Side-chain swaps in an antibody Fv against a DUF1127 domain-containing protein

The target is a DUF1127 domain-containing protein from Rhodobacterales: MATVSSHVSAPAGIFAKLSAFFHSVSVALVAYMERRTRADQIAALQAKSDEELAKMGVNRDNIPAYVFRDLFYV

Starting Fv, with the heavy chain (HC) and light chain (LC) each numbered sequentially: VH: EVKLEESGGGLVQPGGSMKLSCVASGISFSDLQVSWVRQSPEKGLEWVAEIGMEEYGYATHYAASVKGRFTISRDDSKSSVYLQMNNLRPEDTGIYYCTTLIIDGELLNYWGQGTSLTVSS VL: DIVLTQSPASLAVSLGQRATISCRASESLVKEGINLLNWFQQRPGQPPKLLIYAASNLASGVPARFSGSGSGTDFSLNIHPMEEDDTAMYFCQQTTKHPKTFGGGTKLEIK

The predicted pose of the binder on its target:
């Protein structure tokens, strides 16, 4: 969402404040849900056998790193 | 042995088009996210574009300087990523690298040797 | 865009001594509790090579004389002891926010 609050008058100032609030809440909610998804992904991989993990190129010691790997891509 | 190899660079006039290829070998390509990074003496290293694997919905992202002109794509059956570059400008001149990263006991980062692009009259 | 400012632009260090390179970010690089700052080495005529990821973690095959530190907006790469093969350009990179960005580079050479 682009910032649309840059040039507000009194009526538009209320809209700009509401828009900024929704953006901030939305960003925080997405980050929270991503953290929950990480935990679910870790649990799902931890439930797999060592053989199943090996087929994916993952070892059990690296499950957290594997789940978070999208953050490290260059 | 994992290897990335870029190709398709060369000399092109401003406003022209070029398509770069990046071929991966020695690794399962379907699990890779691949980025293009370019380098010039004037600007140093500049991240250009990326394309995710199927798990990420093949999501693409672009630097603002190339958005609308460059298109990244992939063909997993050929272990390849492509960068279609249209409406080229002198500022696009540089060495173009593809790079990827895997988790295999450790975090491993691979780069190709690069392919050179010159945009000049 | 997040701007990364490296200092110094150029550094000469005697063999066996400590080299320290700084990278400062225009905003915090923390995402999901992780400082997403990478360090790359680039020797002449070669592609970049990852040295450090997530501020302080050594990449595969990187010797322990390389270390990374810092958090938030201020980061350092440390090389001790300095060896001849360490003559190269060094770049920091952030992956916290798109577009991903690199620092301007630091040239490191033997004094």
């Amino acid at each position: 969402m682009a910032t649309v609050s840059s040039h507000v008058s009194a009526p538009a100032g209320i809209f700009a404040k509401l828009s900024a609030f929704f953006h901030s809440v939305s960003v925080a909610l997405v980050a929270y849900m991503e953290r929950r998804t990480r935990a679910d992904q870790i649990a799902a991989l931890q439930a797999k056998s060592d053989e199943e993990l090996a087929k994916m190129g993952v070892n059990r010691d690296n499950i957290p790193a594997y789940v978070f790997r999208d953050l490290f891509y260059v | 042995e994992v290897k990335l190899e870029e190709s398709g660079g060369g000399l092109v006039q401003p406003g022209g088009s070029m398509k770069l290829s990046c071929v991966a070998s020695g690794i399962s390509f379907s699990d890779l996210q691949v980025s293009w990074v370019r380098q010039s003496p004037e600007k140093g290293l500049e991240w250009v574009a990326e394309i995710g694997m199927e798990e990420y919905g093949y999501a693409t992202h672009y630097a603002a300087s190339v958005k609308g002109r460059f298109t990244i794509s992939r063909d997993d059956s050929k272990s390849s990523v492509y960068l279609q570059m249209n409406n080229l400008r002198p500022e696009d001149t540089g060495i173009y690298y593809c790079t990827t990263l895997i988790i295999d006991g450790e975090l491993l980062n691979y780069w190709g040797q690069g392919t050179s692009l010159t945009v000049s009259s | 865009d997040i701007v990364l400012t490296q200092s110094p632009a150029s550094l000469a260090v005697s063999l066996g001594q400590r080299a320290t390179i700084s990278c400062r970010a225009s905003e915090s690089l923390v995402k999901e509790g992780i400082n997403l700052l990478n360090w790359f080495q680039q020797r002449p005529g070669q592609p970049p090579k990852l040295l450090i990821y997530a501020a302080s973690n050594l990449a595969s095959g990187v010797p322990a004389r390389f270390s990374g530190s810092g958090s938030g907006t201020d980061f350092s790469l440390n090389i001790h002891p300095m060896e001849e093969d360490d003559t190269a350009m060094y770049f920091c990179q952030q992956t916290t926010k798109h577009p991903k960005t690199f620092g301007g580079g630091t040239k490191l050479e033997i004094k």

All structures and outcomes here were predicted computationally, and none was tested by experiment.

1. Against the target, the mutant with HC Q33->M and LC E32->Q was predicted to perform worse than the starting baseline. HC Q33, in CDR-H1, had rested on target Y73. LC E32, in CDR-L1, had formed a salt bridge with target R38 and lain against F68 and L71, though near the like-charged E34. Glutamine removed that charge, but the mutant could not be placed reliably, and neither swap could be blamed alone.

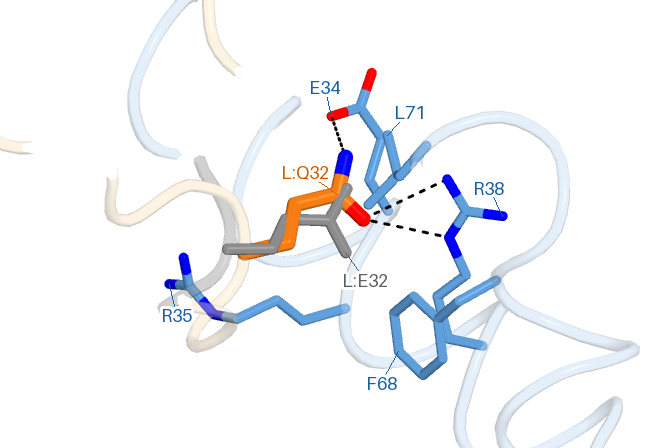
LC E32->Q, with the old side chain gray, the new one orange, and target E34, R35, R38, F68 and L71 blue. Only one of the repeated predictions is pictured each time, with dashes for its possible hydrogen bonds; the text counts only contacts that most of the models share.

2. In the LC E32->S mutant, the predicted interaction with the target was weakened. Again the binding geometry was uncertain. Serine lacks both the charge to pair with target R38 and glutamate's reach toward F68 and L71, and either loss may have mattered.

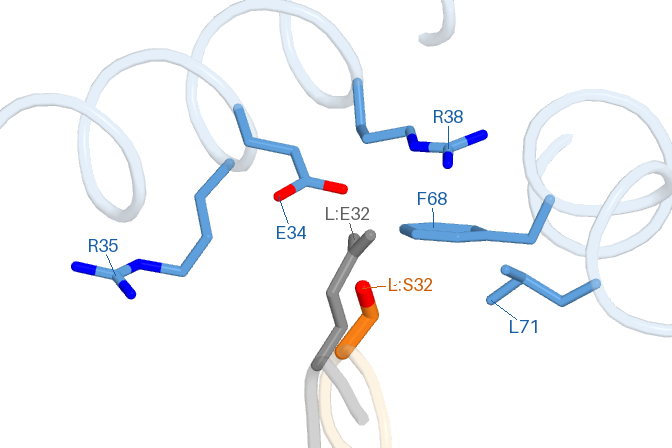
LC E32->S beside target E34, R38, F68 and L71.

3. Under HC Y56->E and LC L36->F, the modelled interface became neither stronger nor weaker. In CDR-H2, HC Y56 had lain against target D70 and Y73; glutamate kept touching Y73, hydrogen-bonded to it and paired with R69. LC F36, in CDR-L1, covered target L71 and F72 as leucine had. Losses elsewhere, including the bridge from LC E32 to target R38, may have offset the new bonds. Neither swap was kept.

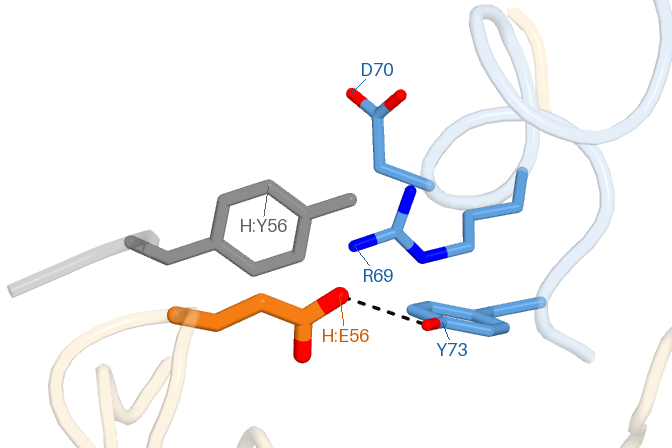
HC Y56->E beside target R69, D70 and Y73.

4. For HC M53->H with LC I34->W, the predicted binding outlook was positive, and this mutant became the baseline. In CDR-H2, histidine only grazed target Y73, where methionine had sat snugly. In CDR-L1, tryptophan kept isoleucine's contacts with target F68 and F72 and extended to P64. A broad ring suits such a nonpolar helical face, making it the likelier contributor, although the swaps were not separated.

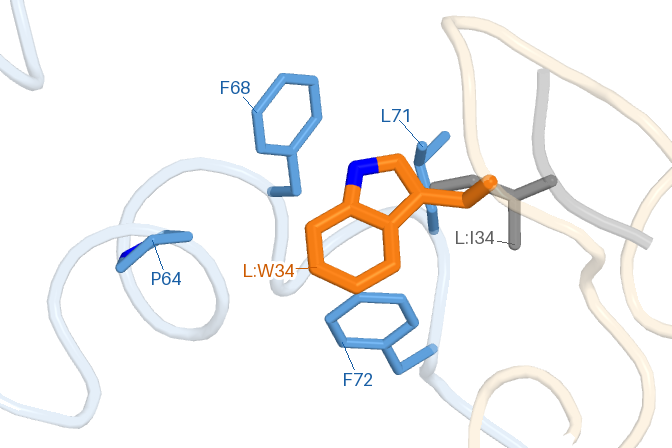
LC I34->W beside target P64, F68, L71 and F72.

5. The mutant with HC Q33->L and LC W34->I was predicted to perform worse than the new baseline. HC L33 still met target Y73, but the restored LC I34 touched only F72, giving up P64 and F68. This fitted a benefit from tryptophan, though losing glutamine's polar tip could also have contributed.

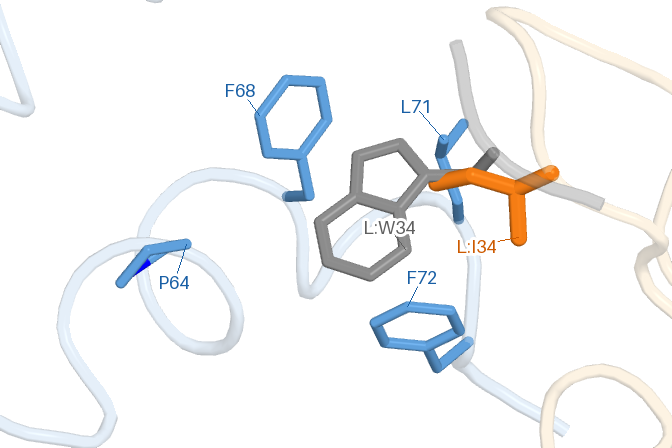
LC W34->I beside target P64, F68, L71 and F72.

6. With HC Q33->G, the computed interaction was weakened. Lacking a side chain, glycine hardly reached target Y73, and HC L107 also lost contact with target F72. The Y73 ring probably benefited from glutamine's support.

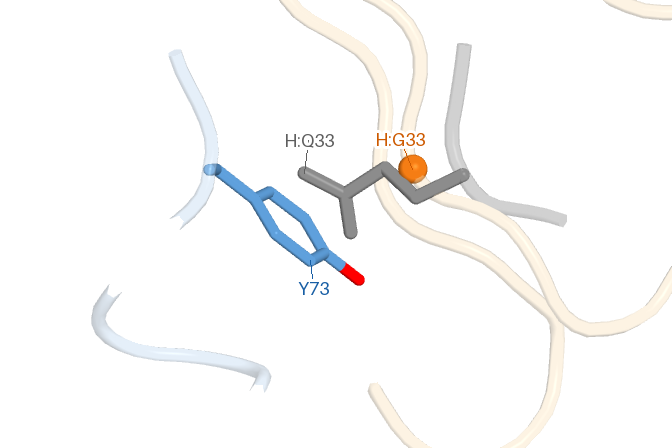
HC Q33->G beside target Y73.

7. Under HC S35->Y, the interface was predicted to become much weaker. This CDR-H1 serine had hydrogen-bonded to the backbone of V74, the target's C-terminal residue. No dependable structure emerged for the mutant, but a bulky ring plausibly crowded the place where the target's tail sat.

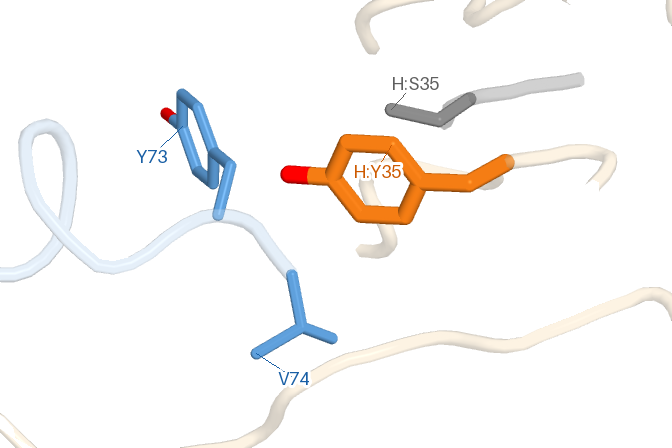
HC S35->Y beside target Y73 and V74.

8. LC E32->D with LC W34->I had a strongly negative predicted outlook. Aspartate kept the salt bridge to target R38, but lay near target E34 and no longer covered F68 or L71. Isoleucine again reached only target F72, and HC G105 lost hydrogen bonds to target G57 and N62. Keeping the charge was not enough, perhaps because both shortened side chains withdrew from F68.

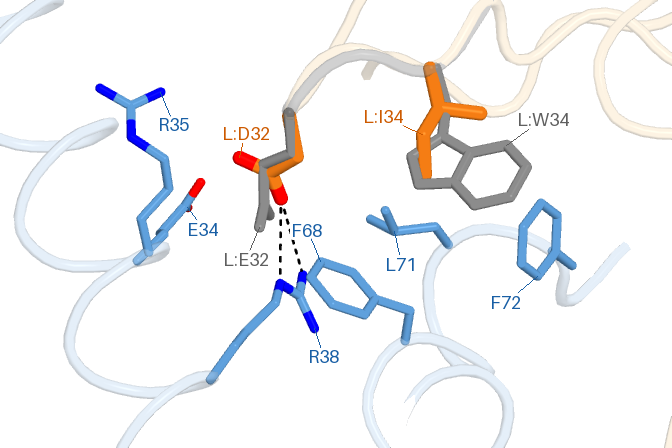
LC E32->D and LC W34->I near target R38, F68, L71 and F72, with the old binder laid onto the new pose.

9. The HC G105->R mutant was predicted to perform on a par with the baseline and was not kept. This CDR-H3 glycine had used its backbone to hydrogen-bond with target G57, N59 and N62. Arginine kept the G57 and N62 bonds and leaned on G57, but the N59 bond disappeared, as did the contact between HC L107 and target F72. Gains and losses apparently cancelled.

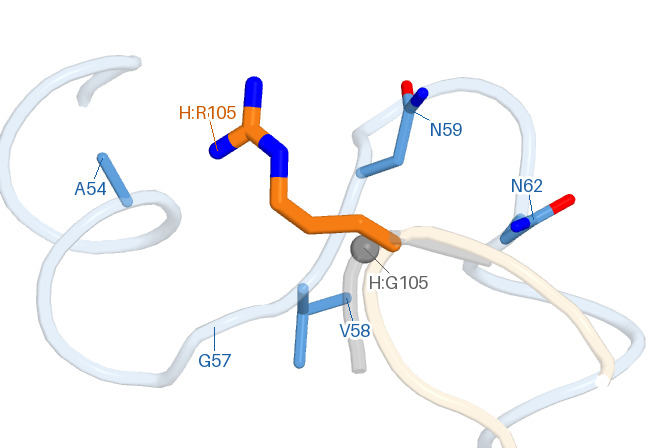
HC G105->R beside target A54, G57, N59 and N62.

10. In the mutant with HC D104->L and HC G105->L, the modelled interaction was preserved. HC D104 had only brushed target G57, whereas the backbone of HC L104 bonded to target N59 and N62. HC L105 retained glycine's bonds and rested on target G57, while HC L107 left target F72. The extra backbone bonds brought no net gain, and the baseline stayed.

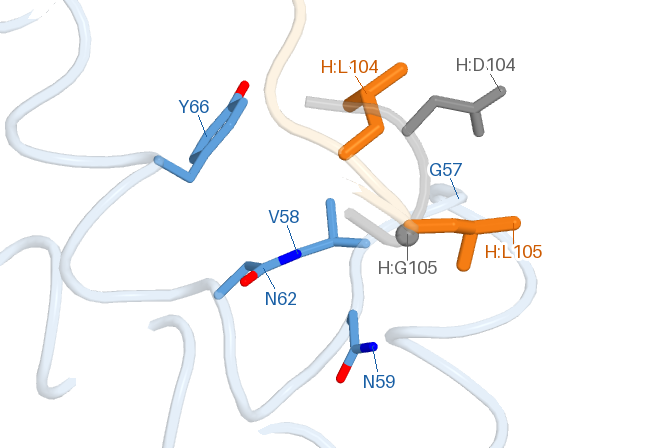
HC D104->L and HC G105->L beside target G57, N59, N62 and Y66.

11. Under HC L101->M, predicted binding became neither stronger nor weaker. In CDR-H3, methionine kept leucine's contacts with target F72 and Y73 and added V74, while LC N38 gained a hydrogen bond to the target F72 backbone. Either flexible nonpolar side chain seemed adequate, and leucine remained.

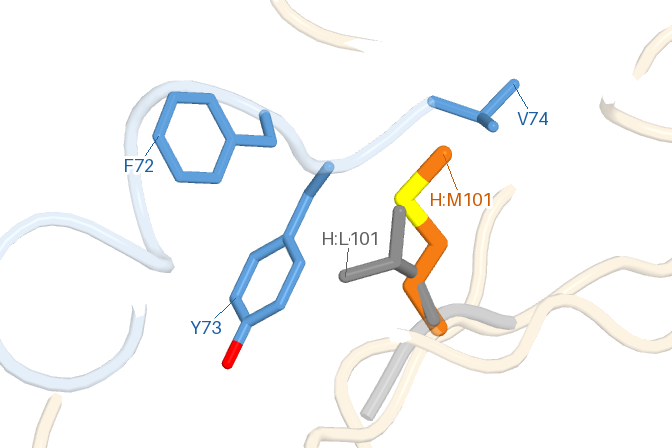
HC L101->M beside target F72, Y73 and V74.

12. For LC K31->F, the predicted outlook was neutral. At this CDR-L1 position, the ring lay against target L71 much as lysine had, suggesting that nonpolar contact mattered more than charge. HC W111 gained contact with target V74, while LC E32 slipped off target L71. The swap was not kept.

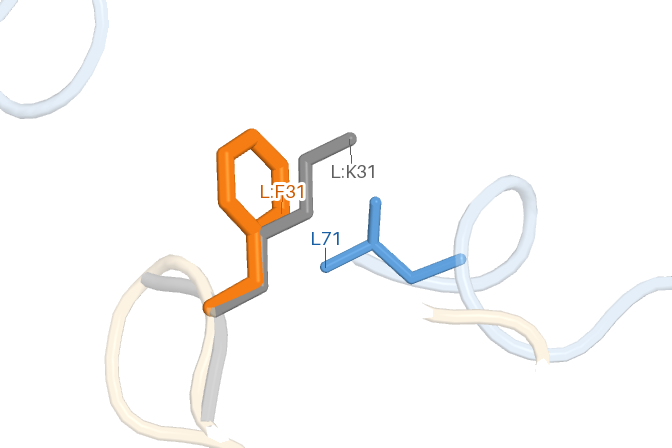
LC K31->F beside target L71, with the old binder laid onto the new pose.

13. The mutant with HC S35->Y and HC L101->I was predicted to perform far worse than the baseline. Tyrosine pressed against target Y73 and V74 but lost serine's hydrogen bond. Isoleucine touched the same residues and gave up target F72. Since HC S35->Y alone had been similarly costly, it could account for the drop without any harm from isoleucine.

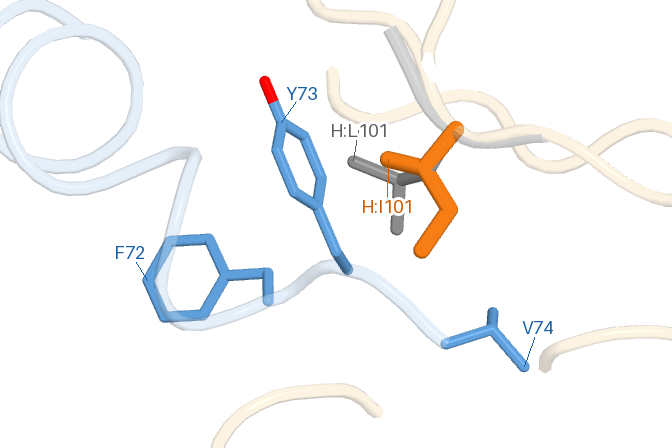
HC L101->I beside target F72, Y73 and V74.

14. With HC S35->D and HC G105->D, the computed interaction was greatly weakened. The complex was too uncertain to show what became of serine's bond to target V74 or glycine's bonds to G57, N59 and N62. An acid near the target's terminal carboxylate could be repelled, but the two swaps' effects could not be separated.

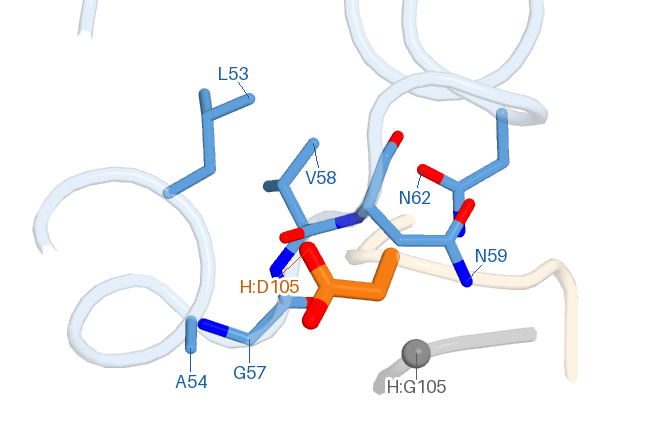
HC G105->D near target A54, G57, N59 and N62, with the mutant laid onto the earlier design's pose.

15. Under HC D104->G and HC G105->R, the modelled interface became stronger, and both swaps entered the baseline. The HC G104 backbone bonded to target N59 and N62. HC R105 held the backbone bonds to target G57, N59 and N62, leaned on G57 and added a hydrogen bond to the A54 backbone, although HC L107 left target F72. Arginine alone had been neutral, so the gain needed the change at HC 104. Leucine there had made the same bonds without benefit, suggesting that glycine's flexibility helped arginine settle into place.

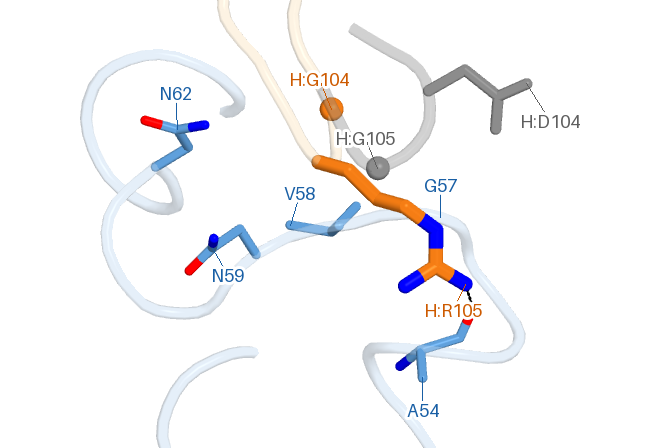
HC D104->G and HC G105->R beside target A54, G57, N59 and N62.

16. HC R105->P with LC E32->D had a negative predicted outlook. Proline, which has neither a backbone NH nor a polar side chain, lost the bonds to target A54 and G57 but kept those to N59 and N62. Aspartate touched only target F68, losing R38 and L71. Hydrogen bonds from HC G104 to target N59 and from HC H53 to target Y73 also disappeared. Either swap could have been responsible.

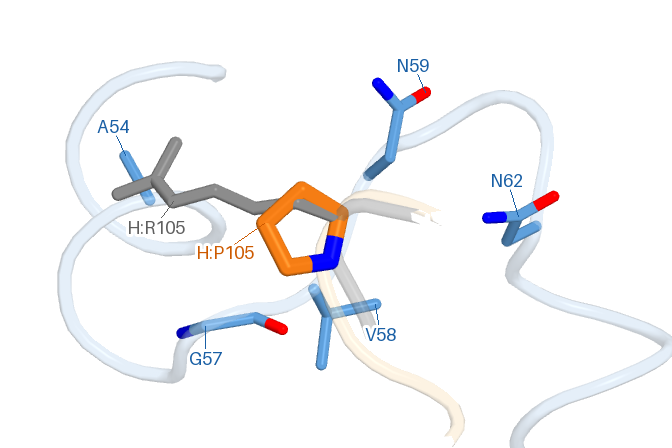
HC R105->P beside target A54, G57, N59 and N62.

17. The HC N109->D mutant was predicted to perform better than the baseline and replaced it. This CDR-H3 asparagine had scarcely reached target V74, and aspartate made no consistent target contact. However, framework residue HC W111 and LC Q93, in CDR-L3, both closed against target V74. The effect was probably indirect, and the contacts did not reveal how it arose.

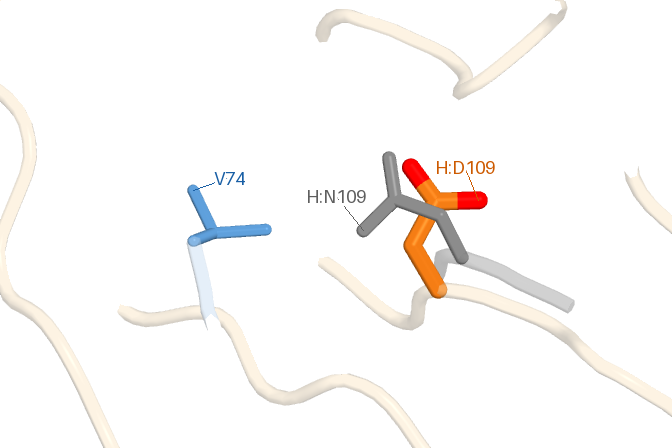
HC N109->D near target V74.

18. In the mutant with LC Y53->K and LC K100->M, the predicted interaction was greatly weakened. Framework residue LC Y53 had covered target A65 and F72; lysine kept F72 and bonded to its backbone, but left A65. In CDR-L3, methionine touched target V74 but could not replace lysine's hydrogen bond to the Y73 backbone. HC T99 and HC W111 lost target V74, and HC H53 lost its bond to target Y73. Despite new contacts elsewhere, the tail seemed less well seated, with neither swap isolated as the cause.

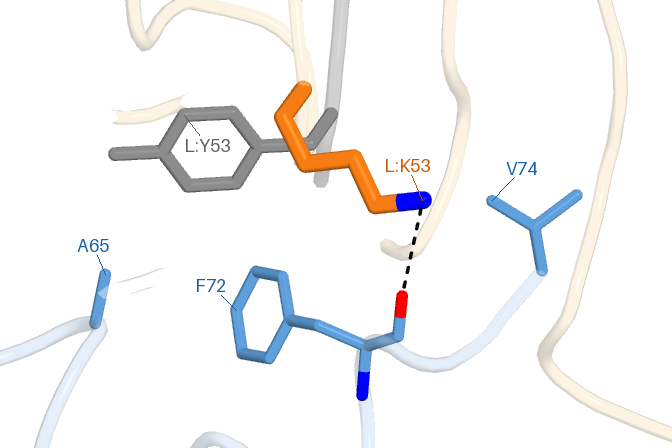
LC Y53->K beside target A65, F72 and V74.

The best design was mutant 17, carrying HC M53->H, HC D104->G, HC G105->R, HC N109->D and LC I34->W. It was predicted to bind far better than the starting Fv, with moderate confidence in the modelled interface.

Final sequence: VH: EVKLEESGGGLVQPGGSMKLSCVASGISFSDLQVSWVRQSPEKGLEWVAEIGHEEYGYATHYAASVKGRFTISRDDSKSSVYLQMNNLRPEDTGIYYCTTLIIGRELLDYWGQGTSLTVSS VL: DIVLTQSPASLAVSLGQRATISCRASESLVKEGWNLLNWFQQRPGQPPKLLIYAASNLASGVPARFSGSGSGTDFSLNIHPMEEDDTAMYFCQQTTKHPKTFGGGTKLEIK

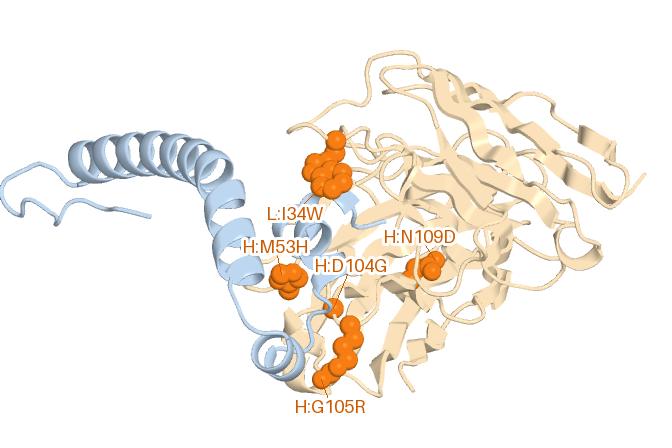
The final complex, with the target pale blue, the binder pale orange and side chains that differed from the start as orange spheres.

The predictions favored a close fit around the target's terminal Y73 and V74. HC S35 and LC K100 supplied hydrogen bonds to the tail's backbone, HC Q33, H53 and Y56 flanked Y73, and HC T99, HC W111, LC F40 and LC Q93 enclosed V74. A small hydroxyl suited HC 35, glutamine fared best at HC 33, and leucine or methionine served at HC 101. Aspartate was preferred to asparagine at HC 109 despite making no steady contact.

Along the target's helical face, they favored broad nonpolar cover of P64, A65, F68, L71 and F72, supplied by LC W34, L36 and Y53. Glutamate at LC 32 combined that reach with a charge opposite target R38, while HC E55 paired with target R69. Around the target's G57 to N59 loop and neighboring A54 and N62, the preferred arrangement was glycine at HC 104 followed by arginine at HC 105, bonding largely through backbone atoms.

The predictions argued against tyrosine at HC 35, glycine at HC 33 and serine at LC 32. On evidence from paired swaps only, they also discouraged aspartate at HC 35 or LC 32, proline or aspartate at HC 105, shrinking LC W34, and replacing LC Y53 and K100 together.